# A nanobody against a DUF1462 family protein: review of interface mutations

The nanobody covers a patch of strand, helix and loop on its target, a DUF1462 family protein from Syntrophomonadaceae. A short strand offers backbone hydrogen bonds and a tyrosine. It is flanked by a polar helix bearing glutamate and glutamines, and by a helix end and loop that present an arginine and another tyrosine.

Target sequence: MTDERVLVEVFNGTQVPSGCDCTSCPSASGCGPATSQQEMANKLTEDLREAFGSQVEVRYIDVDKEGLDNYPVMSQVLQRGYPYPITVINGEPRYAGGIMVAEVKQSITQILGKQE

Starting nanobody: QVQLQESGGGLVQAGGSLRLTCALSERTISSYNLGWFRQPPGKEREFVASLDWYSGITHYTDSVKGRFTISRDNAENTLYLQMNSLKTEDTAVYYCAADRIVSPPGGGLYDYWGQGTQVTVSS

Backbone model:
Amino acid sequence: MTDERVLVEVFNGTQVPSGCDCTSCPSASGCGPATSQQEMANKLTEDLREAFGSQVEVRYIDVDKEGLDNYPVMSQVLQRGYPYPITVINGEPRYAGGIMVAEVKQSITQILGKQE
Amino acid sequence: QVQLQESGGGLVQAGGSLRLTCALSERTISSYNLGWFRQPPGKEREFVASLDWYSGITHYTDSVKGRFTISRDNAENTLYLQMNSLKTEDTAVYYCAADRIVSPPGGGLYDYWGQGTQVTVSS
């Protein structure tokens, strides 16, 4: 809470909020299986820790295990039709449909540049 | 709610250049991923270029790479598309669009759209 670190949370899974109808949702490729995205999330974690050390905290959230009840902002993002995985930086959803390593690293660099 | 207004379209000869402008009405523009799309005559709207305002990273569709440049001016809340070496196949209505969440190139659900500006490239 009082940390100056950047929090990166990667939400992944197959669970969607009730009321999402696959026939009316956008046909996004992100509705596919999540297994290779777990490997990419692990790579992101390694890359961010290597680049930023203790200035970044990375969490991976398996939505199929944790559910969406504690993540109402995530439910809203999913209801809009954004596909997993979804990357949240300091509580704000920023990326969806893939692990976008270069973009995440630059976002963190800009955040850390403003904190100094 | 952001509002978008394109300008700068017109008639240009092949090989020429044109700069499109998209004026944005909201001061919180730094929270948006911005893009240019185009709709050629009789075809569906297609992705041209995007800029993640937060990270500054840009993406381009292959057919415009090296010829088009997306950029922004934070002080003026303005997005640009510089179009060089124009070809007749670049003829389309060009739209700017905004999205709060960045998706891989060509994706995204862009909620906010401008009205479009016509670009016509003559041979």

Residues are numbered sequentially along each chain, without an antibody numbering scheme. All structures and effects on binding are computed by a model, not measured.

At the start, the binder's CDR3 lies along the target strand from Pro93 to Ala96 and reaches target Arg80 and Tyr82. CDR2 meets target Arg94, Tyr95 and the helix from Glu103 to Gln110. Each mutant is made from, and compared with, the baseline, meaning the best design so far. Mutated residues always belong to the binder.

## Tyr54Trp

Tyr54 in CDR2 rests against target Arg94 and Ser107 and makes a backbone hydrogen bond with Gln110. With tryptophan here, predicted affinity is about the same, and the baseline stands. The larger ring keeps both packing partners and reaches target Ile111, but the hydrogen bond is lost. Extra surface may roughly offset the missing bond.

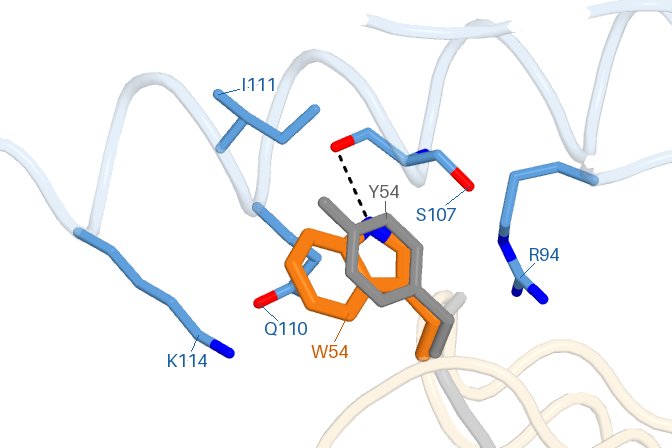
Tyr54Trp, with the old side chain in gray, the new one in orange, and target Arg94, Ser107, Gln110, Ile111 and Lys114 in blue. Dashes in these pictures mark polar contacts in a single prediction; a bond that most other predictions lack is treated as absent in the text.

## Val102Ala

Val102 in CDR3 pairs its backbone with those of target Arg94 and Ala96 and leans on Tyr95. The alanine mutant ranks level with the baseline and is not kept. All of these contacts survive, which suggests that the position works mainly through its main chain and depends little on valine's branches.

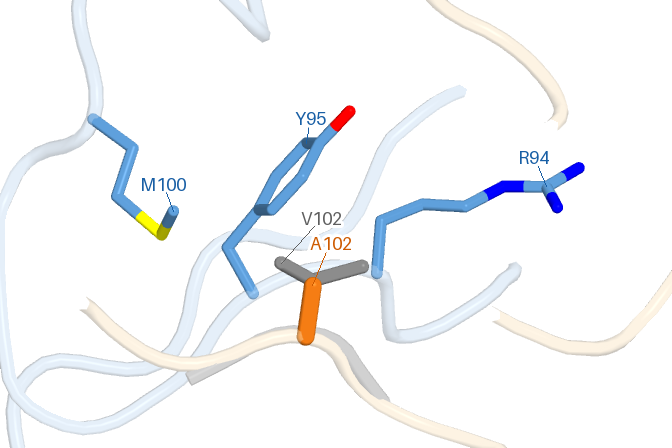
Val102Ala beside target Arg94, Tyr95 and Met100.

## Asp52Ser

Asp52 in CDR2 forms a hydrogen bond with target Tyr95. Serine leaves computed binding essentially unchanged, so aspartate stays. Ser52 bonds to target Glu103 instead, and binder Ser55 gains a bond to the same glutamate. Exchanging one polar partner for another appears to be an even trade.

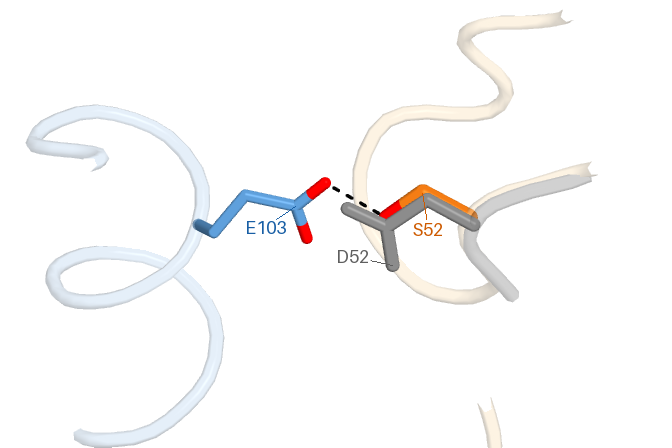
Asp52Ser near target Glu103, with the old binder laid onto the new pose.

## Ser55Asn

Ser55 in CDR2 sits against the target helix, with a backbone hydrogen bond to Gln110. Predicted affinity decreases with asparagine, and the mutation is dropped. The mutant cannot be placed reliably on the target, so its contacts are unknown. One possibility is that the longer amide fits poorly so close to the helix.

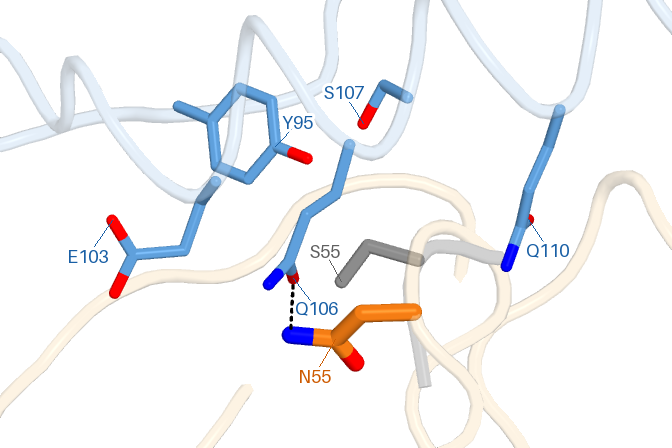
Ser55Asn among target Tyr95, Glu103, Gln106, Ser107 and Gln110.

## Ser55Pro

Proline now replaces the same serine, with its backbone link to target Gln110. This mutant underperforms in silico, and serine remains. No dependable binding geometry emerges. Proline restricts the backbone and has neither an amide hydrogen nor a hydroxyl, and any of these differences could disturb the loop's fit.

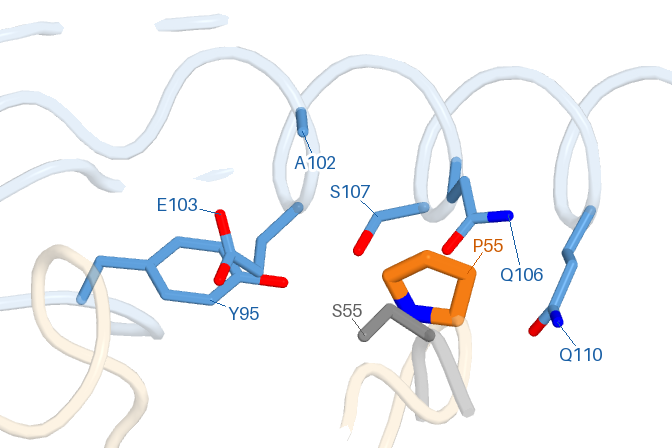
Ser55Pro laid onto the earlier design's pose, with target Tyr95, Ala102, Glu103, Gln106, Ser107 and Gln110.

## Ser103Glu

The binder's Ser103, in CDR3, only grazes target Tyr82, Ala96 and Met100. Glutamate is expected neither to help nor to hurt, and is not adopted. It settles against target Tyr82 and Ala96, while binder Asp99 gains a salt bridge to target Arg80. The cost of partly burying a carboxylate may cancel these gains.

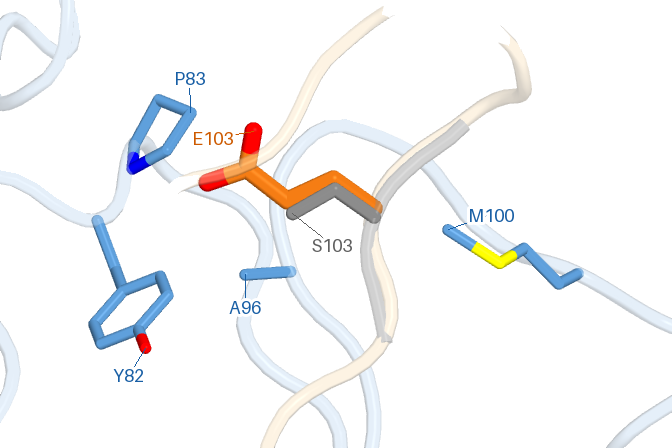
Ser103Glu with target Tyr82, Pro83, Ala96 and Met100.

## Gly56Leu

Gly56 in CDR2 has only a glancing contact with target Gln110. The leucine mutant ranks about the same, leaving the baseline in place. Leucine engages that glutamine no more than glycine does, and the changes lie elsewhere: for example, binder Trp53 meets target Arg94, while binder Ile101 loses target Ala96. Position 56 probably lies too near the rim for added bulk to matter.

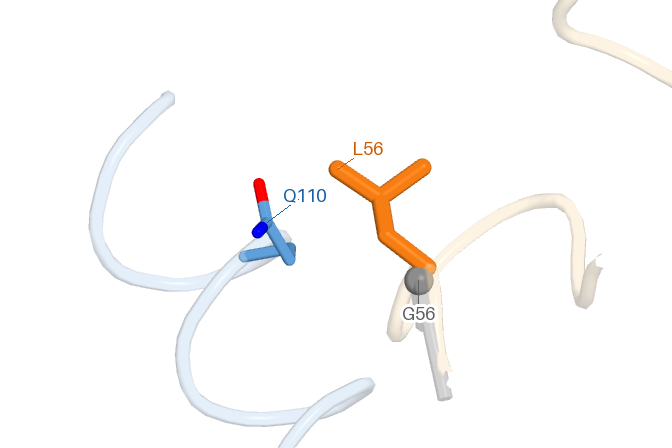
Gly56Leu next to target Gln110.

## Tyr54Lys

Lysine replaces the tyrosine that lies against target Arg94 and Ser107 and has a backbone bond with Gln110. Computed binding goes down, so tyrosine is retained. The modelled complex is too uncertain to show new contacts. Since tryptophan is tolerated, a likely reading is that target Arg94 suits a flat aromatic neighbor better than a flexible chain sharing its positive charge.

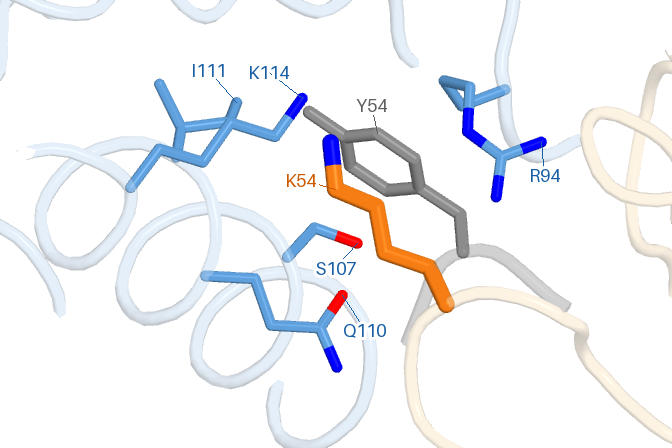
Tyr54Lys with target Arg94, Ser107, Gln110, Ile111 and Lys114.

## Ile57Leu

Ile57 in CDR2 lies on Glu103 and Gln106 of the target helix. Predicted affinity holds steady with leucine, and isoleucine stays. Leucine keeps both contacts and adds target Ala102, while binder Arg100 comes close to the like-charged target Arg80. These effects may offset each other, or the helix may simply accept either aliphatic shape.

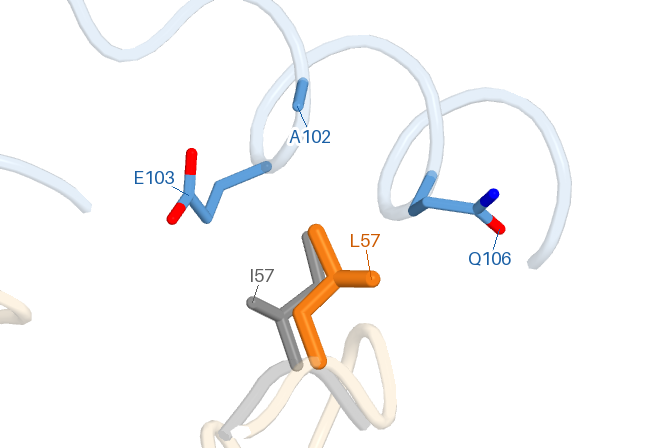
Ile57Leu against target Ala102, Glu103 and Gln106.

## Leu109Gly

Leu109 in CDR3 covers target Arg80, Gly81 and Tyr82. Removing its side chain is expected to hurt, and the mutation is set aside. The prediction gives no trustworthy arrangement of the two proteins. Glycine plausibly both uncovers this patch and makes CDR3 more flexible.

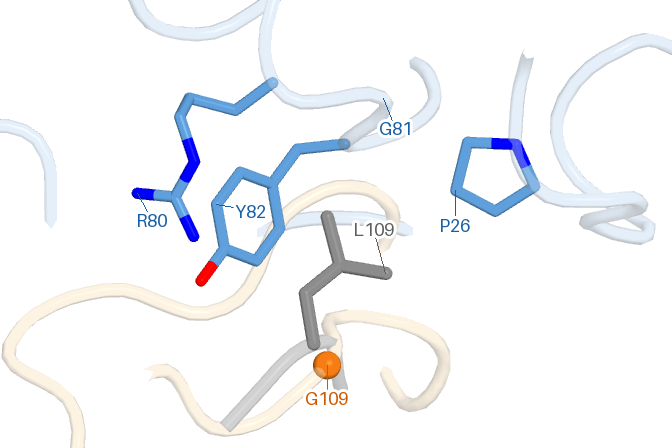
Leu109Gly laid onto the earlier design's pose, with target Pro26, Arg80, Gly81 and Tyr82.

## Trp53Ser

Trp53 in CDR2 has no consistent contact with the target. With serine, computed binding goes up sharply, and this mutant becomes the baseline.

Ser53 itself merely brushes target Gln110, but its neighbors shift. Binder Asp52 now presses against target Tyr95, and binder Tyr54 gains a hydrogen bond to target Arg94 while giving up its packing against Ser107. The benefit therefore seems indirect: removing the bulky indole may let CDR2 seat itself better. A residue with no steady contacts can still be worth mutating.

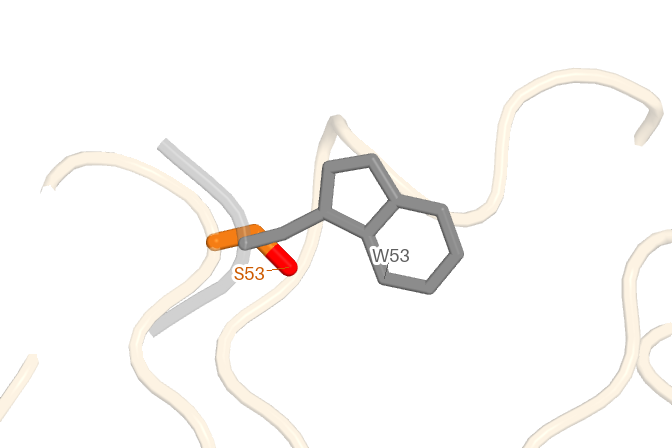
Trp53Ser, with no target residue close enough to be drawn.

## Ile101Val

In the new baseline, Ile101 of CDR3 nestles among target Val77, Tyr82, Pro93, Tyr95 and Ala96. Valine, one carbon smaller, ranks worse and is not kept. It no longer reaches target Val77 or Pro93, and the bond between binder Tyr54 and target Arg94 disappears. This largely hydrophobic hollow apparently needs isoleucine's extra length to fill it.

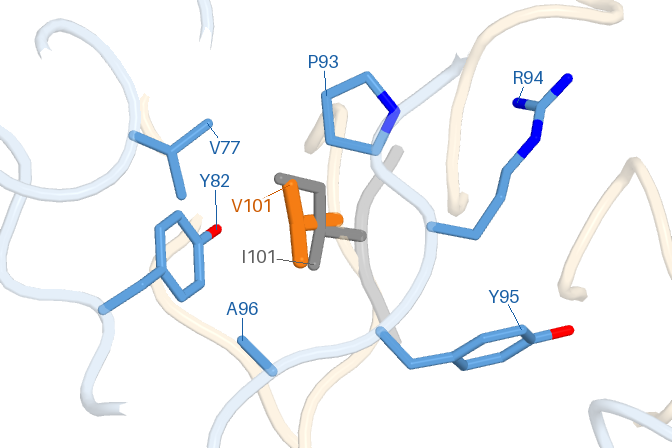
Ile101Val among target Val77, Tyr82, Pro93, Arg94, Tyr95 and Ala96.

## Asp52Arg

Asp52 now both touches target Tyr95 and hydrogen-bonds to it. Predicted affinity decreases steeply with arginine, and the baseline is unchanged. The mutant has no reliable docked position. Although a positive charge might seem suited to nearby target Glu103, arginine is probably too long for a site that accepts aspartate and serine.

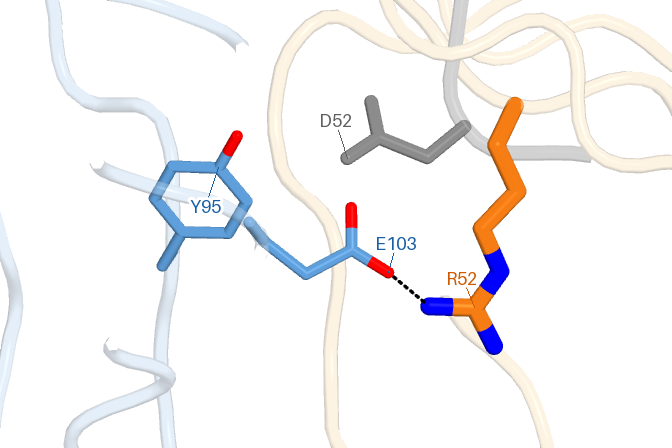
Asp52Arg beside target Tyr95 and Glu103.

## Ser53Tyr

Ser53, in faint contact with target Gln110, is changed to tyrosine. The mutant underperforms the baseline in silico, so serine stays. The ring finds only a marginal contact with target Lys114. Like the original tryptophan, it seems to burden the loop with bulk while adding little to the interface.

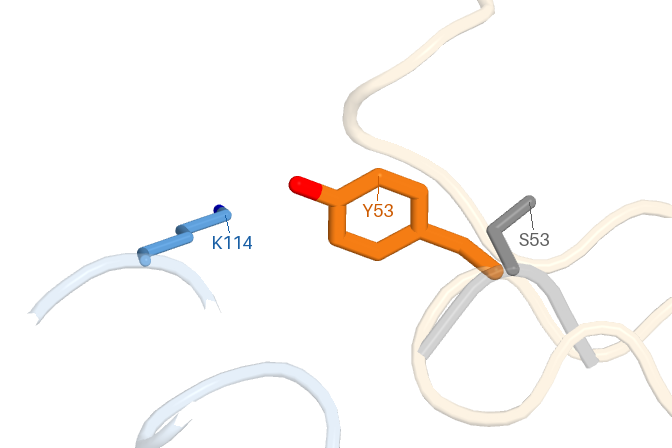
Ser53Tyr near target Lys114.

## Ser103Tyr

Tyrosine replaces binder Ser103, which skims target Tyr82, Ala96 and Met100. Computed binding goes down, and the mutation is dropped. The ring lies against target Pro83, Ala96 and Gly97, and binder Ile101 picks up target Arg94, so the contacts do not explain the loss. As with glutamate here, more contact brings no predicted benefit.

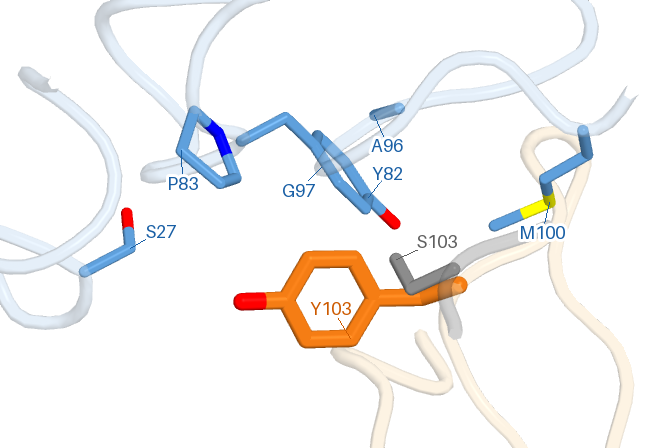
Ser103Tyr with target Ser27, Tyr82, Pro83, Ala96, Gly97 and Met100.

## Asp52Asn

Asp52, resting on target Tyr95 and hydrogen-bonded to it, is exchanged for its neutral amide. Predicted affinity increases, and Trp53Ser + Asp52Asn becomes the baseline.

Asn52 hydrogen-bonds to both target Tyr95 and Glu103, and binder Ile101 gains contact with target Arg94. Asparagine keeps aspartate's size but can donate a hydrogen bond, and it removes a negative charge near the glutamate. Aspartate and serine each bond to just one of these partners, so bridging them is the likely advantage.

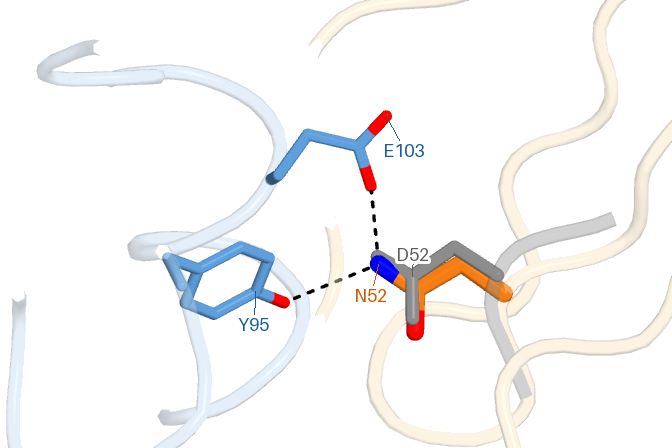
Asp52Asn with target Tyr95 and Glu103.

## Ser53Arg

Arginine takes the place of Ser53, which scarcely reaches target Gln110. It ranks far worse, and serine is kept. Arg53 forms a salt bridge with target Glu92, and binder Tyr54 bonds to that glutamate too, losing its hydrogen bonds with target Arg94 and Ser107. Binder Ser55 also stops resting on target Glu103. The new charge pair appears to draw CDR2 away from a better arrangement, consistent with the poor showing of other large residues here.

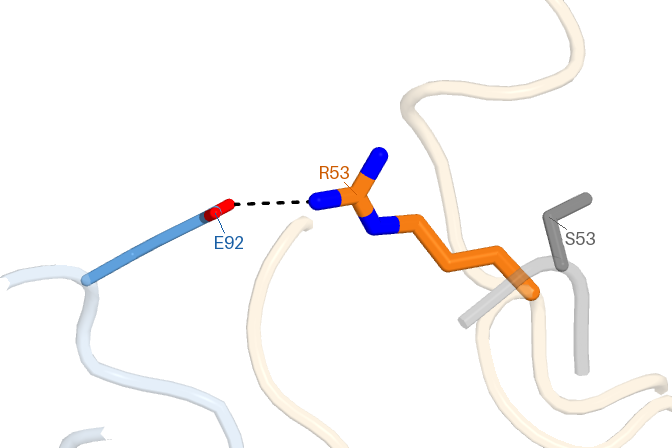
Ser53Arg next to target Glu92.

## Asp99Ser

Asp99 in CDR3 makes a hydrogen bond to target Tyr82. The serine mutant outperforms the baseline in silico, and the mutation is carried forward alongside Trp53Ser + Asp52Asn.

Ser99 touches that tyrosine only lightly, but binder Asp111 now lies against it. Binder Tyr54 loses a backbone hydrogen bond with target Ser107. The smaller, neutral residue may relieve crowding or repulsion near binder Asp111, though the contacts alone do not settle the reason.

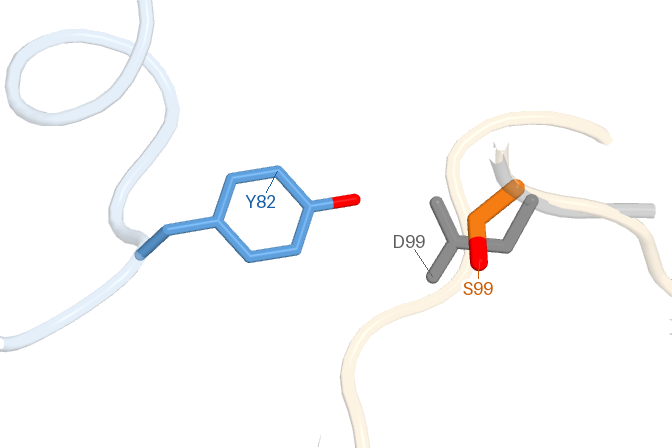
Asp99Ser beside target Tyr82.

## Ser55Gly

In this baseline, Ser55 hydrogen-bonds to target Glu103, fits against Glu103 and Gln106, and keeps its backbone bond with Gln110. Computed binding goes down sharply with glycine, and the mutation is rejected.

Gly55 holds no lasting contact with the target. Its binder neighbors suffer as well: Asn52 loses its bond to target Tyr95, His59 its bond to target Glu103, and Ile57 its contact with target Ala102. New packing by binder Tyr54 and Asp111 does not compensate. Taken with asparagine and proline, this suggests that serine's small, hydroxyl-bearing side chain helps hold CDR2 against the helix.

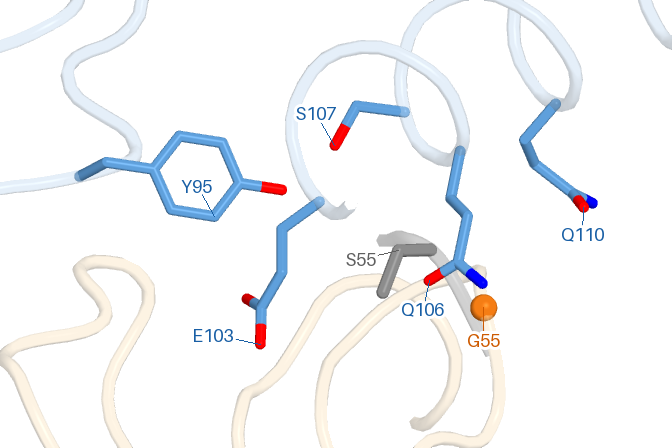
Ser55Gly among target Tyr95, Glu103, Gln106, Ser107 and Gln110.

## Asp52Asn + Trp53Ser + Asp99Ser

The best design overall carries these three mutations. It ranks far better than the starting nanobody, and its interface is predicted with confidence. Trp53Ser is the largest single step, and none of the retained mutations adds appreciable bulk.

Final nanobody: QVQLQESGGGLVQAGGSLRLTCALSERTISSYNLGWFRQPPGKEREFVASLNSYSGITHYTDSVKGRFTISRDNAENTLYLQMNSLKTEDTAVYYCAASRIVSPPGGGLYDYWGQGTQVTVSS

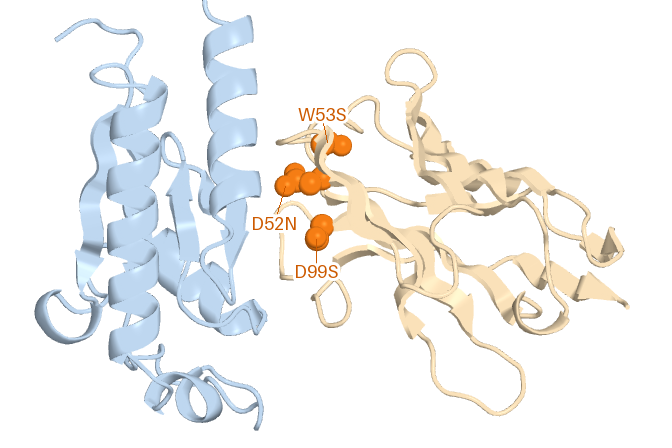
The whole final complex, with the target in pale blue, the binder in pale orange, and the side chains changed by Asp52Asn + Trp53Ser + Asp99Ser as orange spheres.

## What this target wants from a binder

Along the target strand, the predictions favor backbone pairing beside a hydrophobic anchor. Binder position 102 pairs with target Arg94 and Ala96 and accepts valine or alanine. Position 101 does better with isoleucine than valine, apparently because it reaches target Val77 and Pro93. Nearby, binder Pro104 covers target Gly97 and Met100.

On the helix side, the predictions favor compact polar residues around target Glu103: asparagine at binder position 52, bridging to target Tyr95, and serine at 55. Binder His59 bonds to the same glutamate. Position 53 does best with the small serine, 54 with an aromatic ring against target Arg94, and 57 with isoleucine or leucine.

Around target Tyr82, the favored binder residues are leucine at 109 and serine at 99, with Asp111 bonding to that tyrosine and forming a salt bridge with target Arg80. Binder His59, Pro104 and Asp111 are not mutated, so their roles rest on modelled contacts alone.

The changes expected to hurt are large residues at binder position 53, arginine at 52, lysine at 54, tyrosine at 103, asparagine, proline or glycine at 55, and trimming the side chain at 101 or 109. A new salt bridge or extra packing does not by itself raise predicted affinity, so each mutation is best judged together with what happens to its neighbors' contacts.